The binder covers an exposed β-strand, the helix beside it and the loop that follows the strand on a bacterial HTH AsnC-type domain-containing protein. This surface offers backbone groups for strand pairing alongside a stretch of hydrophobic side chains.

Target sequence: MGLLVKLDALDVRILETLQNNGKLSNVDLAKIVGLSPSPCLARVKALEGQGLISRYVALLDPEVLGRLMSVFIQVRLERQAVEQLGVFENAVAGFPEVMECYLMTGEADYMLRVIVPNLGALQQFIERLSRIEGVANIRSSFALKQVKYNTAYPVRDITKWNSK

Starting minibinder, 85 residues: SSLEIVLEFDGITNILVLNKNGSIVSLHLSDGTIIPASVITSEDVQALIEELEEIANSGDPDWKKKFKDKMDDFSDDLIERWRKQ

This is the structural model for those sequences.
Amino acid sequence: MGLLVKLDALDVRILETLQNNGKLSNVDLAKIVGLSPSPCLARVKALEGQGLISRYVALLDPEVLGRLMSVFIQVRLERQAVEQLGVFENAVAGFPEVMECYLMTGEADYMLRVIVPNLGALQQFIERLSRIEGVANIRSSFALKQVKYNTAYPVRDITKWNSK
Amino acid sequence: SSLEIVLEFDGITNILVLNKNGSIVSLHLSDGTIIPASVITSEDVQALIEELEEIANSGDPDWKKKFKDKMDDFSDDLIERWRKQ
Repeated sequence: MGLLVKLDALDVRILETLQNNGKLSNVDLAKIVGLSPSPCLARVKALEGQGLISRYVALLDPEVLGRLMSVFIQVRLERQAVEQLGVFENAVAGFPEVMECYLMTGEADYMLRVIVPNLGALQQFIERLSRIEGVANIRSSFALKQVKYNTAYPVRDITKWNSK
Repeated sequence: SSLEIVLEFDGITNILVLNKNGSIVSLHLSDGTIIPASVITSEDVQALIEELEEIANSGDPDWKKKFKDKMDDFSDDLIERWRKQ
């Protein structure tokens, strides 16, 4: 697993464009990046086939979905045996409220971002989380304001990080 | 084990402690005061969070002061409720 894919300037322009609008027709994408449709399609298919473009998704506006609370939860386990980590990770994978889960360096073992509609729902979620074997501490904090949320990797900059 | 919901800001501590069933046990303040669950409802805490959210997103240059005032009012109201028990 590595960033061994070599990207030229046209591949970078394709990725920049698609990360901001994945629903573009190939004709419109080709026009934007300065290719005719056939070579543009070939490049897109290559990027998909290499696994660099992993999937296409719609991003929803959470304001339209109603009141949602974003909560960051720090979890510490009683011990860090490999078996206990797998138990926690498998349980969390089944929780639809969990948007992100990271194994962390530092005091907490895991950092979760969860979405709940209100405090009562958070309390119920914490109950379920606490029942996972090995959970010692759970510390939750509300995200009151989302200052930035960016799904587009800065591919042009990243290629410079790996140059030479 | 400890289960906590943290409502801390700028030196003001409101830490909600839960039991293993997810129920509120107490609210812990920065001065060491422990307010019992008998005077705390989930609705009280929900209302506070909603007000803090509104203040944080208001664009008001005085938002820090309003934030602290609201958190202080919250704990003061609970202490008064407790004294009446």

The binder's first strand pairs with target A136, I138 and S140, while its second strand touches target I126. Its first helix runs from target L119 and Q123, past F142, to L144 and K145. Nothing here has been tested at the bench: the structures and all changes in binding are computational predictions. Each design is compared with the best so far, the parent sequence.

## Design 1: positions 18 and 20

L18->A/K20->A is far inferior to the starting sequence by the score. In the parent, binder L18 rests against target I126, and binder K20 grazes target E127 and S130. The variant cannot be placed reliably. Shortening the leucine plausibly leaves a hydrophobic gap, although the two substitutions are not separated.

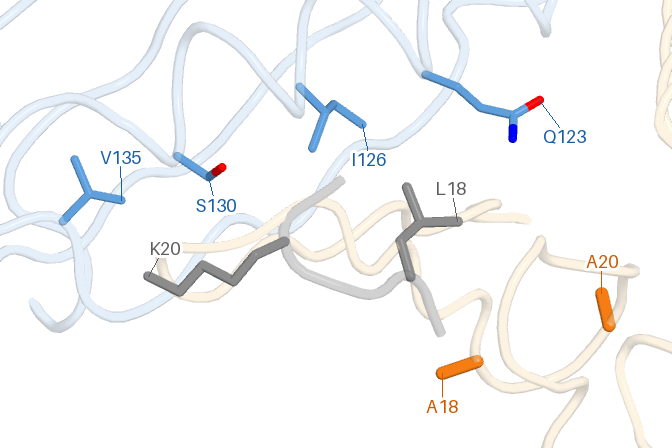
L18->A/K20->A laid onto the parent's pose near target Q123, I126, S130 and V135, with old side chains gray, new ones orange and target residues blue. Here and below, any dashes link polar atoms that lie close in one sampled model; a bond that most other predictions lack is treated as absent in the text.

## Design 2: positions 1 and 18

With S1->R/L18->K, predicted affinity is much lower. Binder S1 originally lies against target A136, but no dependable complex emerges for the variant. A charged lysine would suit target I126 poorly, which may implicate position 18 again, though the arginine could contribute.

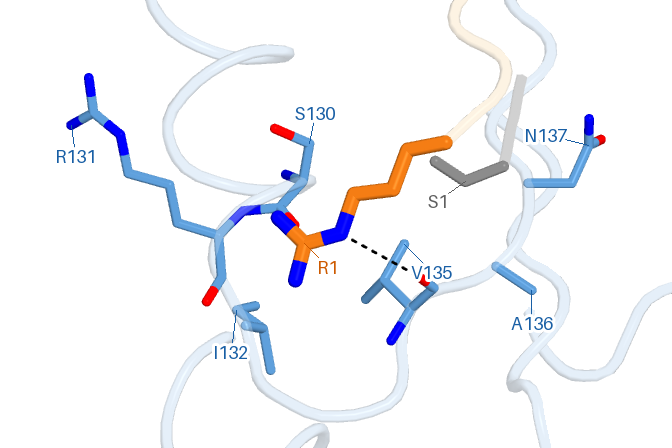
S1->R with target S130, R131, I132 and V135 to N137.

## Design 3: positions 52 and 56

L52->F/A56->K also gives a large drop in predicted affinity. Both parent residues sit on the binder's first helix and only brush target L144, with A56 also near target K145. The variant's placement is uncertain, so crowding and repulsion between lysines remain conjectures.

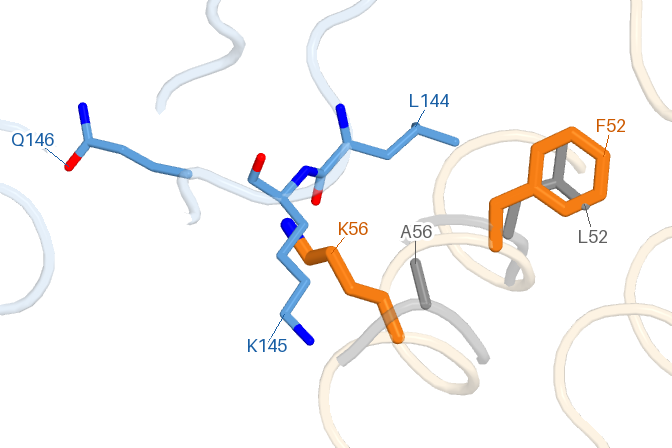
L52->F/A56->K laid onto the parent's pose beside target L144, K145 and Q146.

## Design 4: positions 6 and 8

By the score, V6->R/E8->W is inferior. Binder V6 lies against target R139, and binder E8 forms a salt bridge with it. The new arginine keeps the backbone bond to target S140 and hydrogen-bonds to Q74, but brings positive charge close to R139, while the tryptophan finds no lasting partner. Trading attraction for repulsion probably accounts for the loss.

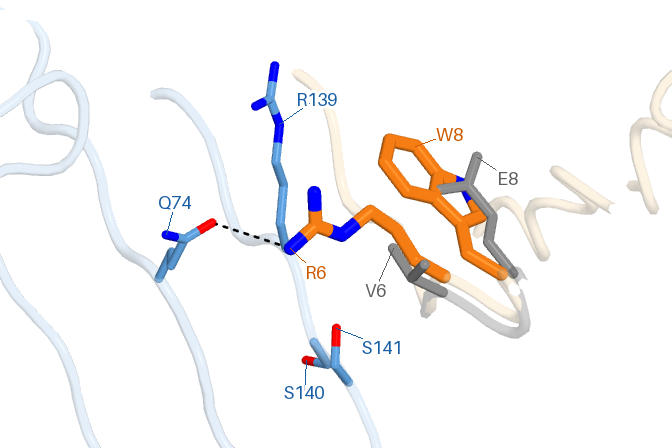
V6->R/E8->W with target Q74, R139, S140 and S141.

## Design 5: positions 24 and 49

Predicted affinity is far lower for I24->H/I49->S. In the parent, binder loop residue I24 hardly reaches target Q123, whereas helical I49 sits against target M69 and F142. A small polar serine on that nonpolar patch is the likelier cause, but there is no trustworthy pose to check.

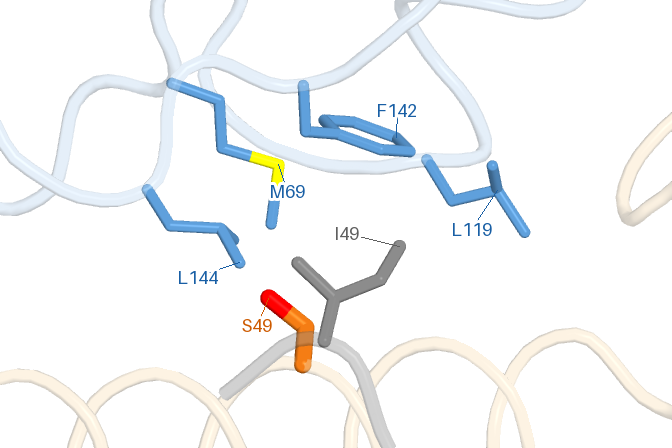
I49->S laid onto the parent's pose among target M69, L119, F142 and L144.

## Design 6: positions 2 and 52

S2->L/L52->M leaves predicted affinity about the same. Binder position 2 bonds to target A136 and I138 through its backbone, which leucine preserves. Methionine meets target L144 more fully than leucine does, but packing is lost between binder I5 and target L122, and between binder N57 and target K145. These changes may cancel, and the starting sequence remains the parent.

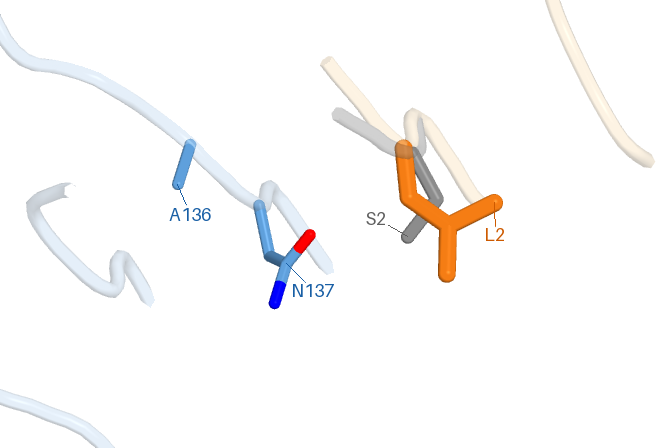
S2->L beside target A136 and N137.

## Design 7: positions 3 and 53

L3->Y/E53->I is superior by the score and becomes the parent sequence. On the strand, tyrosine keeps leucine's contacts with target S130 and I138 but gives up I126. On the helix, isoleucine replaces a charged side chain against target L144 and also reaches M69. That better hydrophobic match is an attractive explanation, though neither substitution is tested alone.

Elsewhere, binder K20 settles against target S130, near the like charge of R131, and binder A56 meets target L144. Binder L7, E8 and I49 lose their respective contacts with target F142, R139 and M69.

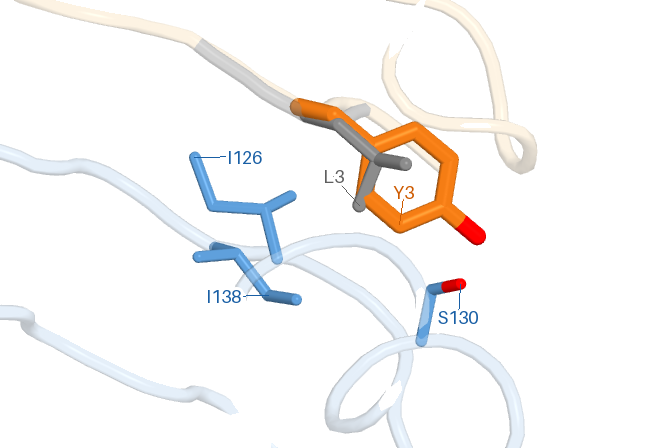
L3->Y with target I126, S130 and I138.

## Design 8: positions 2 and 42

S2->P/S42->T is roughly level with the new parent by the score and is not kept. Proline, which lacks an amide hydrogen and a hydroxyl, loses serine's bonds to target A136 and N137 but retains the backbone bond to I138. Threonine preserves the hydrogen bond to target Q123 and adds contact with L119, perhaps compensating.

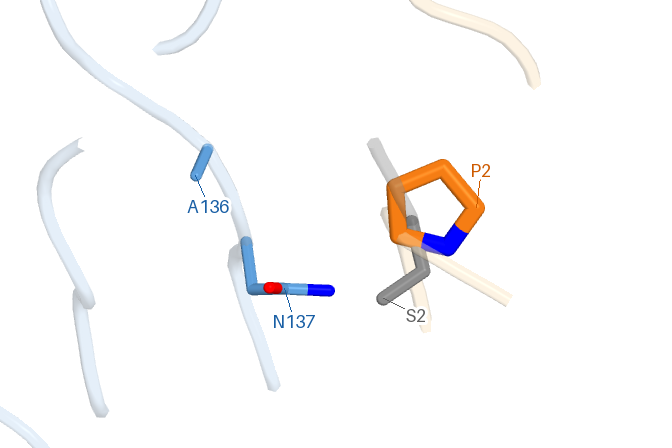
S2->P next to target A136 and N137.

## Design 9: positions 42 and 46

Predicted affinity hardly moves with S42->T/Q46->N, so the parent stands. Threonine again bonds to target Q123, and leans on both it and L119. The shorter asparagine gives up contact with target N118 yet still touches L119 and bonds to its backbone. Retaining both hydrogen bonds may explain the tolerance.

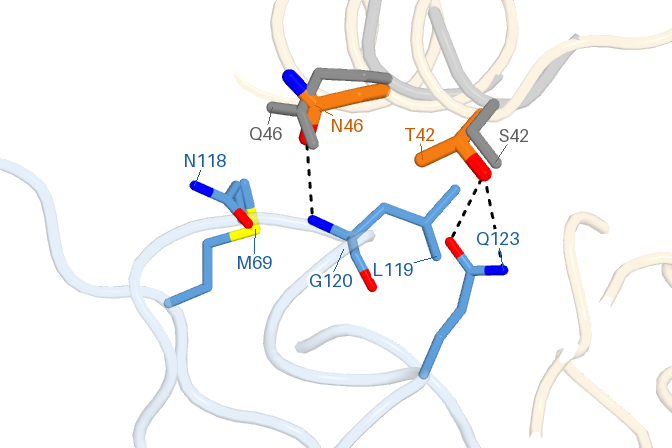
S42->T/Q46->N with target M69, N118, L119, G120 and Q123.

## Design 10: positions 4 and 18

E4->R/L18->I is markedly inferior by the score, and its binding mode is unresolved. Binder E4 forms a salt bridge with target R139, so reversing its charge should be repulsive. Isoleucine stays hydrophobic, but its branching may fit target I126 less well than leucine's. Either substitution could be responsible.

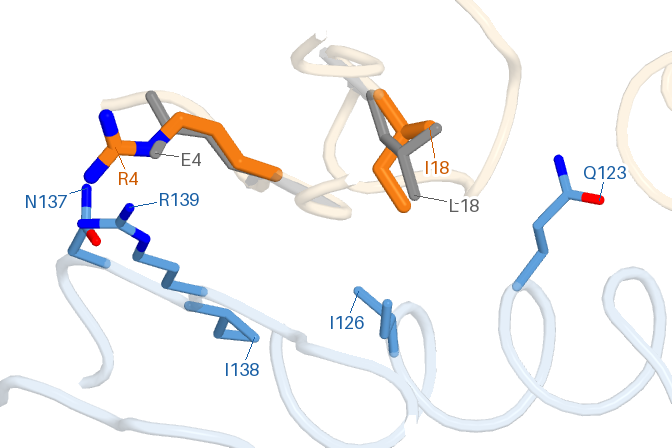
E4->R/L18->I with target Q123, I126 and N137 to R139.

## Design 11: positions 49 and 67

For I49->T/F67->H, predicted affinity is much lower. The contacts do not explain this: position 49 still touches target F142, position 67 on the second helix still touches target L144, and binder L7 even regains F142. One possibility is the cost of burying polar groups in hydrophobic surroundings.

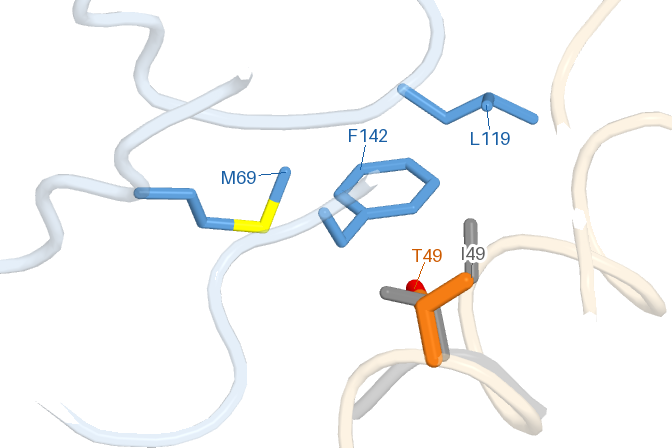
I49->T among target M69, L119 and F142.

## Design 12: positions 9 and 53

F9->E/I53->T lowers predicted affinity. Binder F9 only skims target L144, and the glutamate replacing it gains a salt bridge with target R139. Threonine, however, loses target M69 and scarcely reaches L144, while binder Q46 loses its packing against target L119. This supports a role for hydrophobic bulk at position 53, although removing the phenylalanine may also matter.

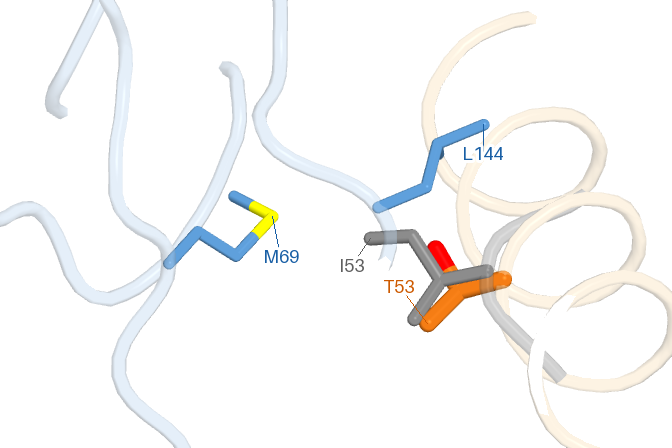
I53->T with target M69 and L144.

## Design 13: positions 2 and 6

By the score, S2->H/V6->I is far inferior. Histidine loses the backbone bond to target A136, isoleucine keeps valine's contacts with target R139 and S140, and binder K20 slips off target S130. Proline loses the same A136 bond in design 8 with no overall penalty, so these contacts leave the size of the drop unexplained.

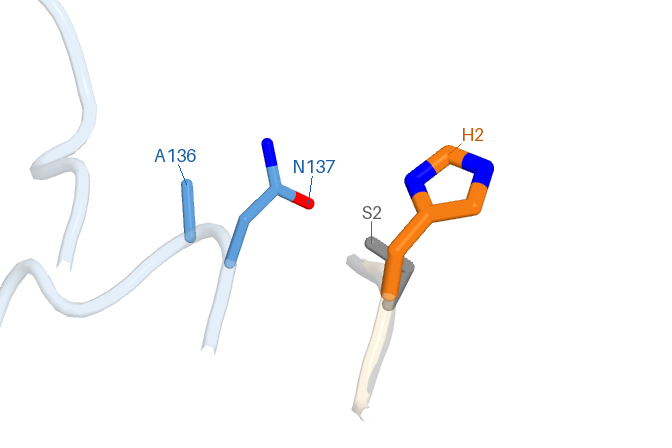
S2->H beside target A136 and N137.

## Design 14: positions 17 and 67

With V17->H/F67->I, predicted affinity is higher, and both substitutions join the parent sequence. Position 17, on the second strand, has no persistent target contact before or after, and isoleucine touches target L144 less than phenylalanine does. The gains lie elsewhere: binder V6 meets target S140, binder E8 recovers its salt bridge with target R139, and binder L52 closes on target L144. This suggests an indirect adjustment of the binder's fit, attributable to neither substitution alone.

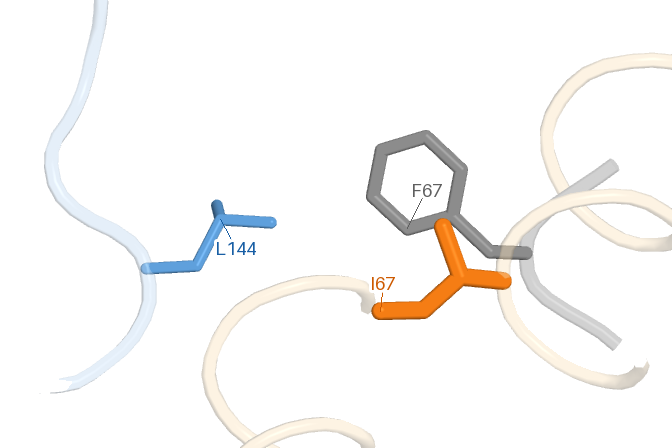
F67->I near target L144.

## Design 15: positions 46 and 72

Q46->N/D72->N is comparable to this parent by the score and is not carried forward. Asparagine at 46 again lets go of target N118 while holding the hydrogen bond to the L119 backbone. Binder position 72 stays clear of the target with either side chain.

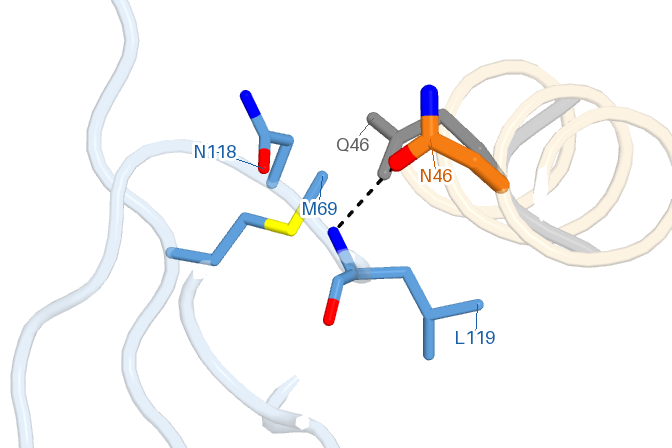
Q46->N with target M69, N118 and L119.

## Design 16: positions 49 and 84

I49->V/K84->R leaves predicted affinity essentially unchanged, and the parent is retained. Valine maintains contact with target F142, which binder L7 now also touches, and neither side chain at 84 engages the target. Set beside the serine and similarly sized threonine variants, this suggests that hydrophobicity matters more than exact size at position 49.

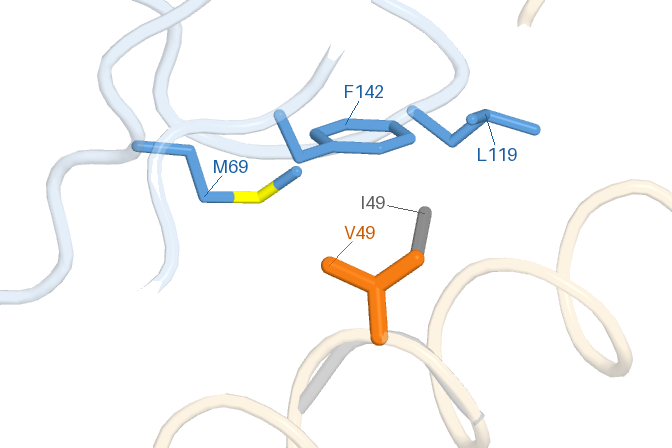
I49->V among target M69, L119 and F142.

## The resulting binder

The best sequence is design 14, carrying L3->Y/V17->H/E53->I/F67->I. It is far superior to the start by the score, and its interface is predicted with confidence.

Final sequence: SSYEIVLEFDGITNILHLNKNGSIVSLHLSDGTIIPASVITSEDVQALIEELIEIANSGDPDWKKKIKDKMDDFSDDLIERWRKQ

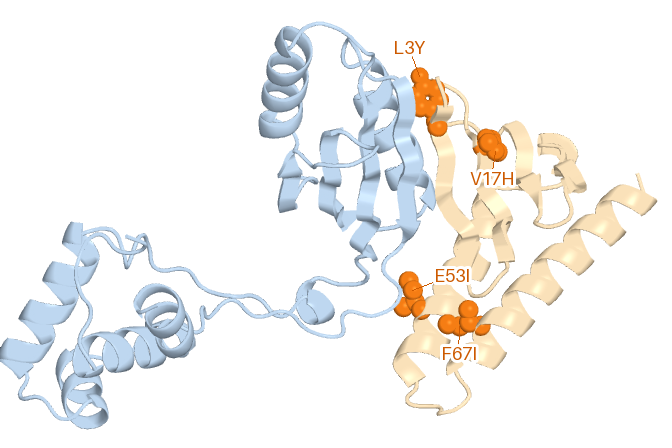
The whole final complex, with the target pale blue, the binder pale orange and side chains that differ from the start as orange spheres.

The predictions favor a binder whose positions 2, 4 and 6 pair through their backbone with target A136, I138 and S140, with acidic side chains at 4 and 8 facing R139. Beside this strand, binder Y3 covers target S130 and I138, and hydrophobic I5 and L18 cover target I126. On the binder's first helix, serine or threonine at 42 and an amide at 46 supply hydrogen bonds to target Q123 and L119. Aliphatic side chains at 49 and 53 suit the patch formed by target M69, F142 and L144.

Because substitutions come in pairs, preferences at single positions are inferences. With that caution, the predictions disfavor positive charge near target R139, replacing binder L18, polar residues at binder positions 49, 53 and 67, and the combinations L52->F/A56->K and S2->H/V6->I.